The starting design is a 123-residue nanobody that sits on a largely helical face of its target, a bacterial response regulatory domain-containing protein. All structures and binding effects described here are computed predictions, not experimental findings.

Target sequence: MTTALIVEDSLTDRNLLTSYLQKAGMTVKTAQSCEEALNIIQQMSLDVVFLDVVLPGQSGFEFCRDLKTNEDTRAIPIIICSTKDTEADKLWGSMLGADAYLTKPVDQQLLTQTVEQLIP

Starting binder sequence: EVQLLESGGGEVQPGGSLRLSCAASGFTFSSYIMSWYRQAPGKQREWVSIINDLGKIKYAESVKGRFTISRDNAKNTLYLQMSSLRAEDTAVYYCARWEHDPDSPDNEVSIYWGQGTLVTVKP

Modelled complex:
Amino acid sequence: MTTALIVEDSLTDRNLLTSYLQKAGMTVKTAQSCEEALNIIQQMSLDVVFLDVVLPGQSGFEFCRDLKTNEDTRAIPIIICSTKDTEADKLWGSMLGADAYLTKPVDQQLLTQTVEQLIP
Amino acid sequence: EVQLLESGGGEVQPGGSLRLSCAASGFTFSSYIMSWYRQAPGKQREWVSIINDLGKIKYAESVKGRFTISRDNAKNTLYLQMSSLRAEDTAVYYCARWEHDPDSPDNEVSIYWGQGTLVTVKP
């Protein structure tokens, strides 16, 4: 069973990603902030995290870096989902440890392909 | 005060090599993502290479296999080893520190630029 965490404060974007991931056969958990997401990560095993960068409180970019520098969490694949679509934003995400970057609006086919490449 | 000071530029023949250095001060160098950019005459500044605090590296396609980025955190210095240089590599090369302002409305990435060092590859 494959479990995904969506970290996203927009109800519309959370619902869209949830729908796409459930249609791909995944169990979905959601968080609206990095603090809430960390609590979930500490309580259960996750196969992938979808992370928006514009969040209340801690930035998703900073959270990605924190997860990837911690021995306990760095193995979890992180996919950044964001309206920020410049080359600089994508390089920034990659250099902070993100395993993939999907720009909003998220394309369902690309999302499915990305998950299949990152989750064996 | 944050400073990035590039050196090592100069004139070189095609196929030659240069090593650029960027001395950093005024911040915790080992904690920052660092990069090289370049700006050829009449062109926009373009990304060349980037290295994060854990040693993950990426290169622009045009320089892959010819340029090597590295960092020495003990000396607060960023390097760019350039080989197999071509005329199209002629540019001012900039050391750049990547930063994120958590207080910005869109969590924007910004770049602190060095002064630049000129590399000229003879035609």

Numbering is sequential along each chain and follows no antibody scheme. Binder I33 in CDR1, framework W47, I50 in CDR2, and W98 and V109 in CDR3 cover a hydrophobic patch formed by target A88, L91, W92, M95 and L96. Around it, binder D53 forms a salt bridge with target R65, other CDR2 residues hydrogen-bond to target S94 and M95, and CDR3 reaches target E62 and the loop residues V53 and K84.

The first step combines K56L in CDR2 with V109I in CDR3, and the predicted verdict is a large gain. L56 gives up the lysine's hydrogen bonds to target S94 but stays against M95, a suitable partner for leucine, while I109 keeps the contact with target W92. Binder H100, P102 and N107 gain packing on target F61, E62 and V53, respectively. This step alone cannot divide the credit, and both changes pass into the current lead.

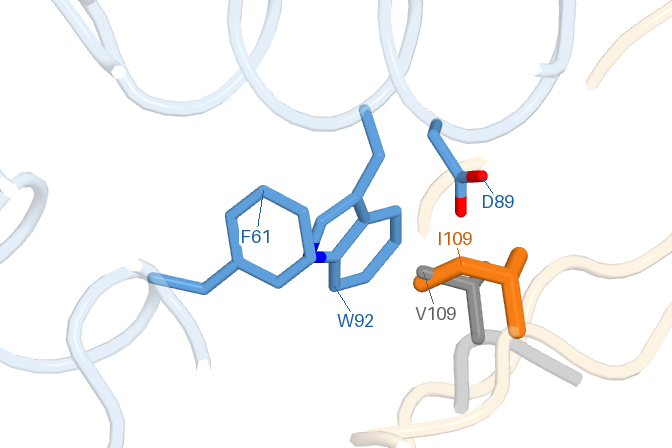
V109I beside target F61, D89 and W92, with the old side chain gray, the new one orange and target residues blue. Dashes in these pictures mark polar contacts in a single prediction; some don't hold up in repeat predictions, and the text doesn't count them.

With H100I in CDR3, the modelled association deteriorates sharply. Isoleucine lies against target F61 and W92 as histidine does, but binder P102 loses target E62, and binder N107 loses its packing on target V53 and its backbone hydrogen bond to K84. The branched side chain may unsettle the surrounding loop.

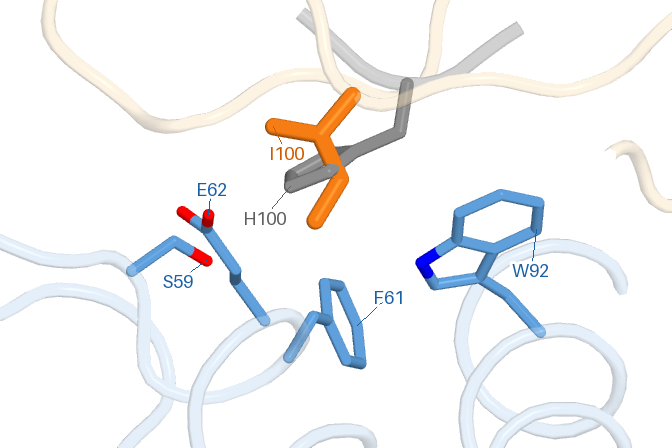
H100I with target S59, F61, E62 and W92.

I50R in CDR2 is predicted to underperform the current lead by a wide margin. Isoleucine rests on target M95, whereas the arginine variant cannot be placed reliably, so its contacts are unknown. A long, charged side chain plausibly fits poorly at this hydrophobic spot.

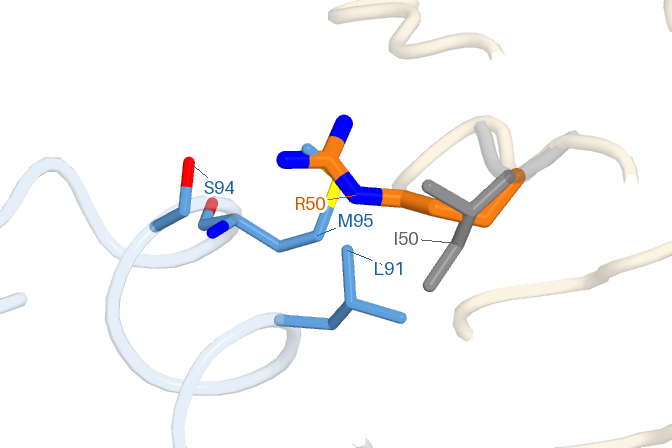
I50R laid onto the earlier design's pose, with target L91, S94 and M95.

When D53S and L56F are made together in CDR2, predicted binding suffers badly. F56 still meets target M95, but S53 gives up the salt bridge to target R65 and finds no stable partner. Binder I109 gains target D89, while binder N107 loses its backbone bond to target K84. The missing charge pair is a likely cause, although neither change is tested alone.

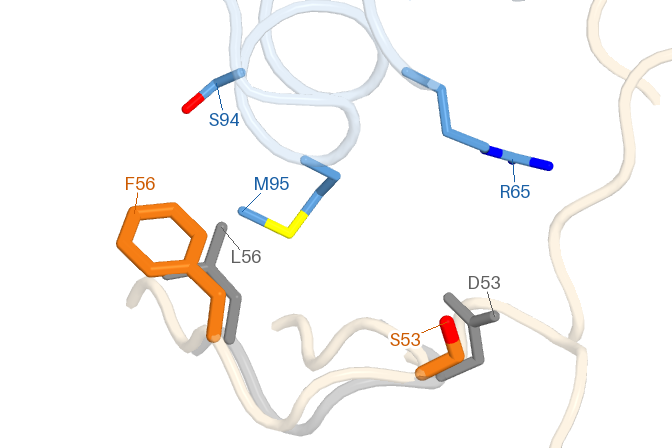
D53S and L56F with target R65, S94 and M95.

Following L56S and H100W, the computed complex is much less stable. The small serine only grazes target M95. Tryptophan keeps target W92 but trades F61 for S59 and E62, and the contact of binder P102 with target E62 disappears, as does the backbone bond from binder N107 to target K84. Reduced hydrophobic cover, a disturbed CDR3 or both could be responsible.

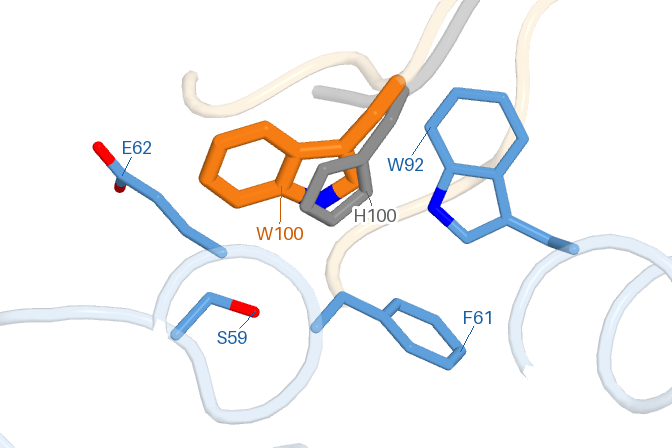
H100W with target S59, F61, E62 and W92.

Under N52Y in CDR2, expected affinity falls steeply. Asparagine both packs against target M95 and hydrogen-bonds to its backbone. The tyrosine variant has no dependable modelled position, so it is only an inference that the ring is too bulky for this site.

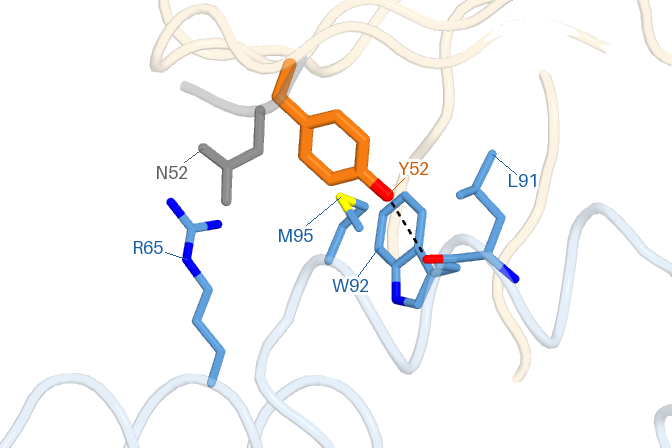
N52Y with target R65, L91, W92 and M95.

For N107D in CDR3, the predicted verdict is neutral, and the current lead keeps asparagine. Aspartate, similar in shape, preserves the hydrogen bond to target S59, the backbone bond to K84 and the packing on V53. Its added contacts with target F61 and K84 bring no evident benefit.

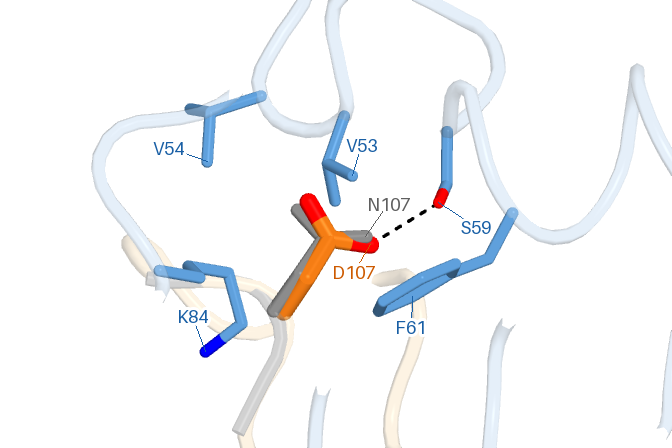
N107D with target V53, V54, S59, F61 and K84.

With E108Q in CDR3, the modelled association seems to hold. Glutamate only brushes target K84, and glutamine makes no lasting contact, which suggests that this charge contributes little. The change is not carried forward.

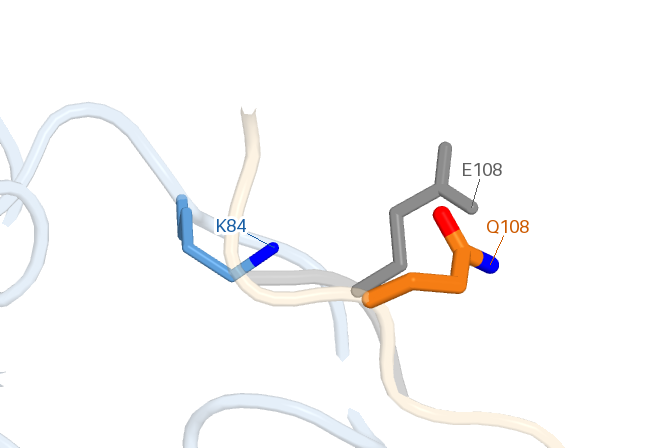
E108Q with target K84.

I33F in CDR1 is predicted to outperform the current lead. In that design isoleucine touches target W92 and M95; phenylalanine keeps both and also reaches L96, a contact that isoleucine makes in the starting design. The larger ring appears to cover this hydrophobic stretch of helix more fully, and F33 joins the current lead.

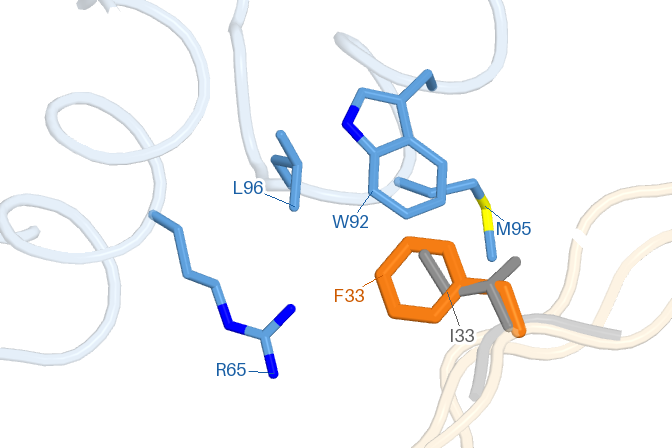
I33F with target R65, W92, M95 and L96.

On the reversion I109V, predicted binding is essentially unaffected. Either side chain lies against target W92, and binder I50 picks up target L91. The current lead keeps I109, but the result suggests that K56L supplies most of the first step's gain, with the caveat that F33 is now present.

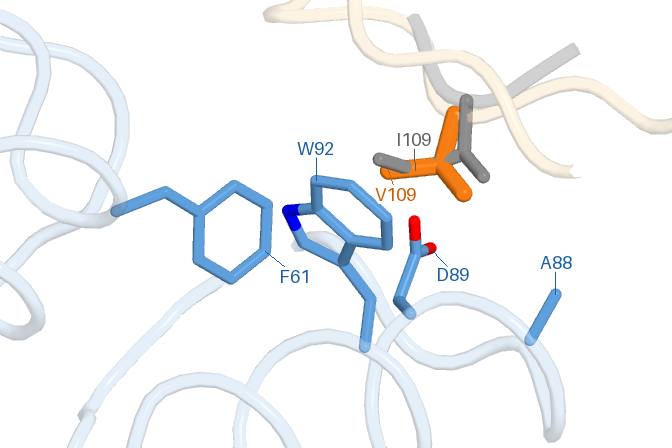
I109V with target F61, A88, D89 and W92.

Following I51V in CDR2, the computed complex is about equally stable. Both residues make only glancing contact with target M95, so shortening the side chain probably removes little from the interface. I51 stays.

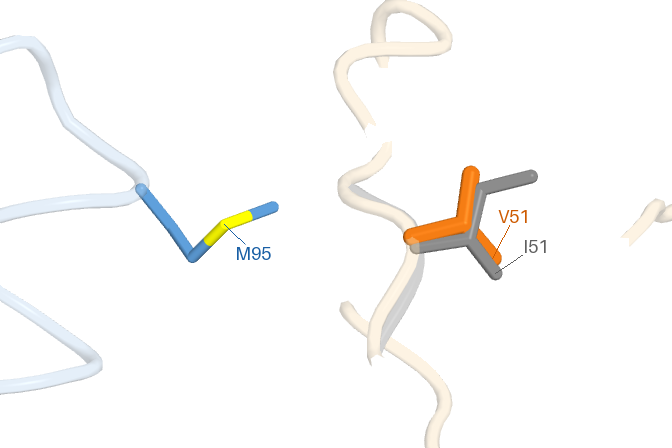
I51V with target M95.

Under N52R in CDR2 and D106R in CDR3, expected affinity goes down sharply. R106 retains the backbone hydrogen bond to target K84. R52 keeps both interactions with target M95 but brings a positive charge close to target R65. Binder F33 also loses target L96, while binder I109 gains target D89. Charge repulsion is a reasonable explanation, though a cost from D106R cannot be excluded.

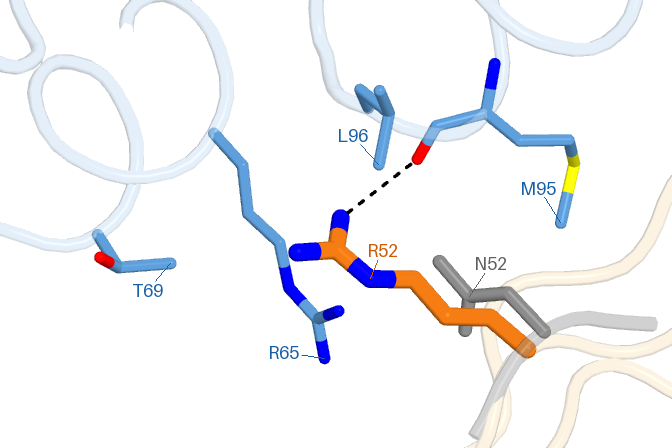
N52R with target R65, T69, M95 and L96.

For N107F, the predicted verdict is a loss. The ring lies against target V53 and S59, but the hydrogen bond to S59 is gone, along with the packing and backbone bond to K84. New contacts from binder I50 to target L91 and from binder I109 to target D89 apparently fail to compensate.

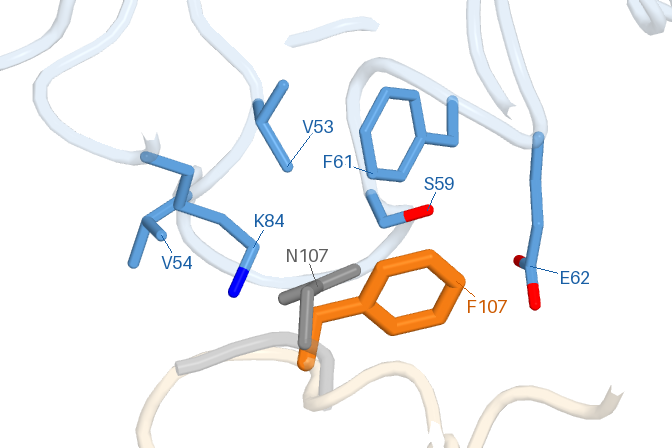
N107F with target V53, V54, S59, F61, E62 and K84.

With N107L, the modelled association also weakens. Leucine touches target V53, V54 and S59 but forms neither hydrogen bond. Binder H100 and P102 lose target F61 and E62, respectively, although binder I50 gains target L91. Since aspartate is tolerated and both hydrophobic replacements are not, this position seems to need a small hydrogen-bonding side chain.

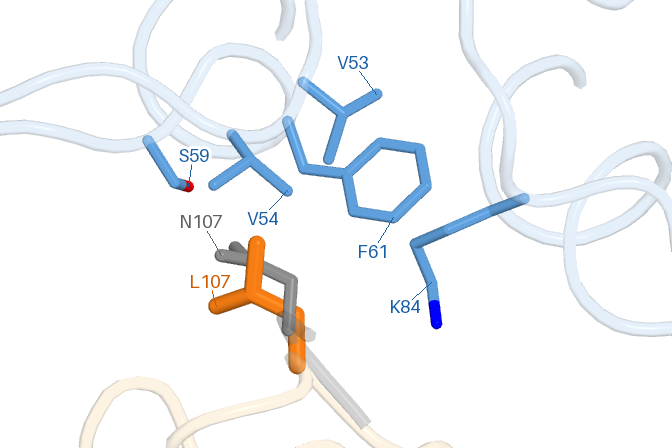
N107L with target V53, V54, S59, F61 and K84.

D53E is predicted to underperform the current lead. Glutamate preserves the salt bridge with target R65, and binder H100 even gains packing and a hydrogen bond with target E62. The contacts do not explain the loss, although the longer, more flexible side chain may be costlier to hold in place.

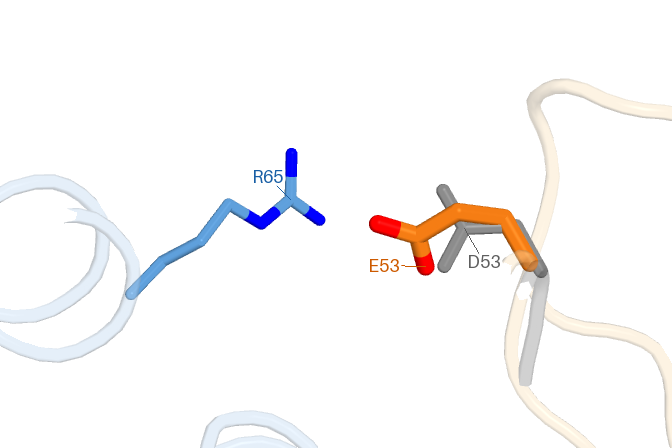
D53E with target R65.

In the case of I50E, predicted binding suffers greatly. Glutamate still lies against target M95, and binder I109 gains target F61, so no lost contact accounts for the drop. The likely cost is stripping water from a charge beside a nonpolar side chain, which would also fit the result for I50R.

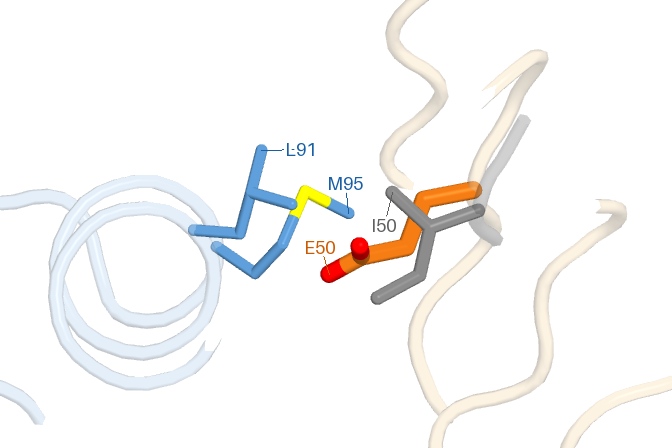
I50E with target L91 and M95.

Following W98F in CDR3, the computed complex is more stable. Phenylalanine keeps the tryptophan's contacts with target A88, L91 and W92, and binder I109 now also reaches target F61 and A88. The smaller ring may let CDR3 settle more closely onto the helices. F98 is carried forward.

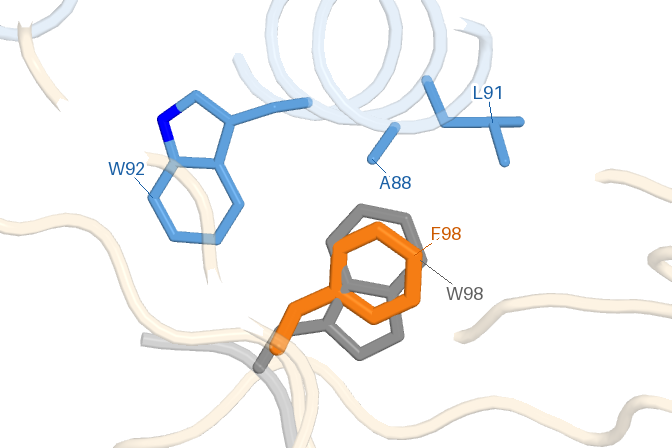
W98F with target A88, L91 and W92.

The best design overall carries I33F, K56L, W98F and V109I. It is predicted to bind far better than the starting design, and its interface is modelled with confidence.

Final binder sequence: EVQLLESGGGEVQPGGSLRLSCAASGFTFSSYFMSWYRQAPGKQREWVSIINDLGLIKYAESVKGRFTISRDNAKNTLYLQMSSLRAEDTAVYYCARFEHDPDSPDNEISIYWGQGTLVTVKP

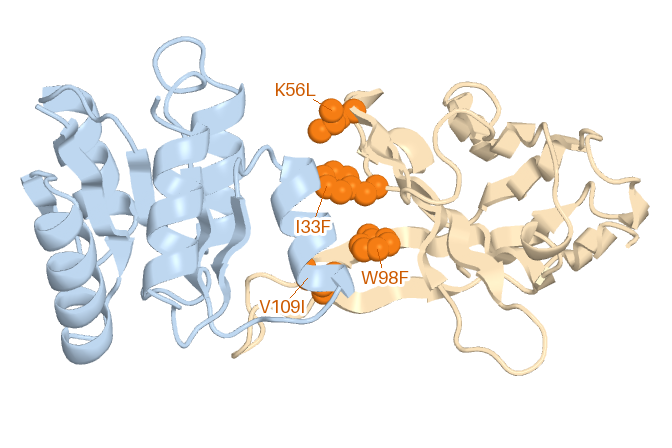
The whole final complex, with the target pale blue, the binder pale orange and side chains that differ from the start as orange spheres.

The predictions favor a binder that covers target A88, L91, W92, M95 and L96 with well-fitted hydrophobic side chains: phenylalanine at binder positions 33 and 98, isoleucine at 50 and probably leucine at 56, alongside the unchanged W47. Fit seems to matter more than bulk, since position 33 benefits from a larger side chain and position 98 from a smaller one. Isoleucine and valine serve about equally at 109 in the W98 background.

Around this patch, the predictions favor binder D53 opposite target R65, N52 on the backbone of target M95, H100 against target F61 and W92, and asparagine or aspartate at 107 for hydrogen bonds to target S59 and K84. They argue against charge at binder position 50, large residues at 52, glutamate at 53, isoleucine at 100 and hydrophobic residues at 107, while conservative changes at the marginal positions 51 and 108 make little predicted difference.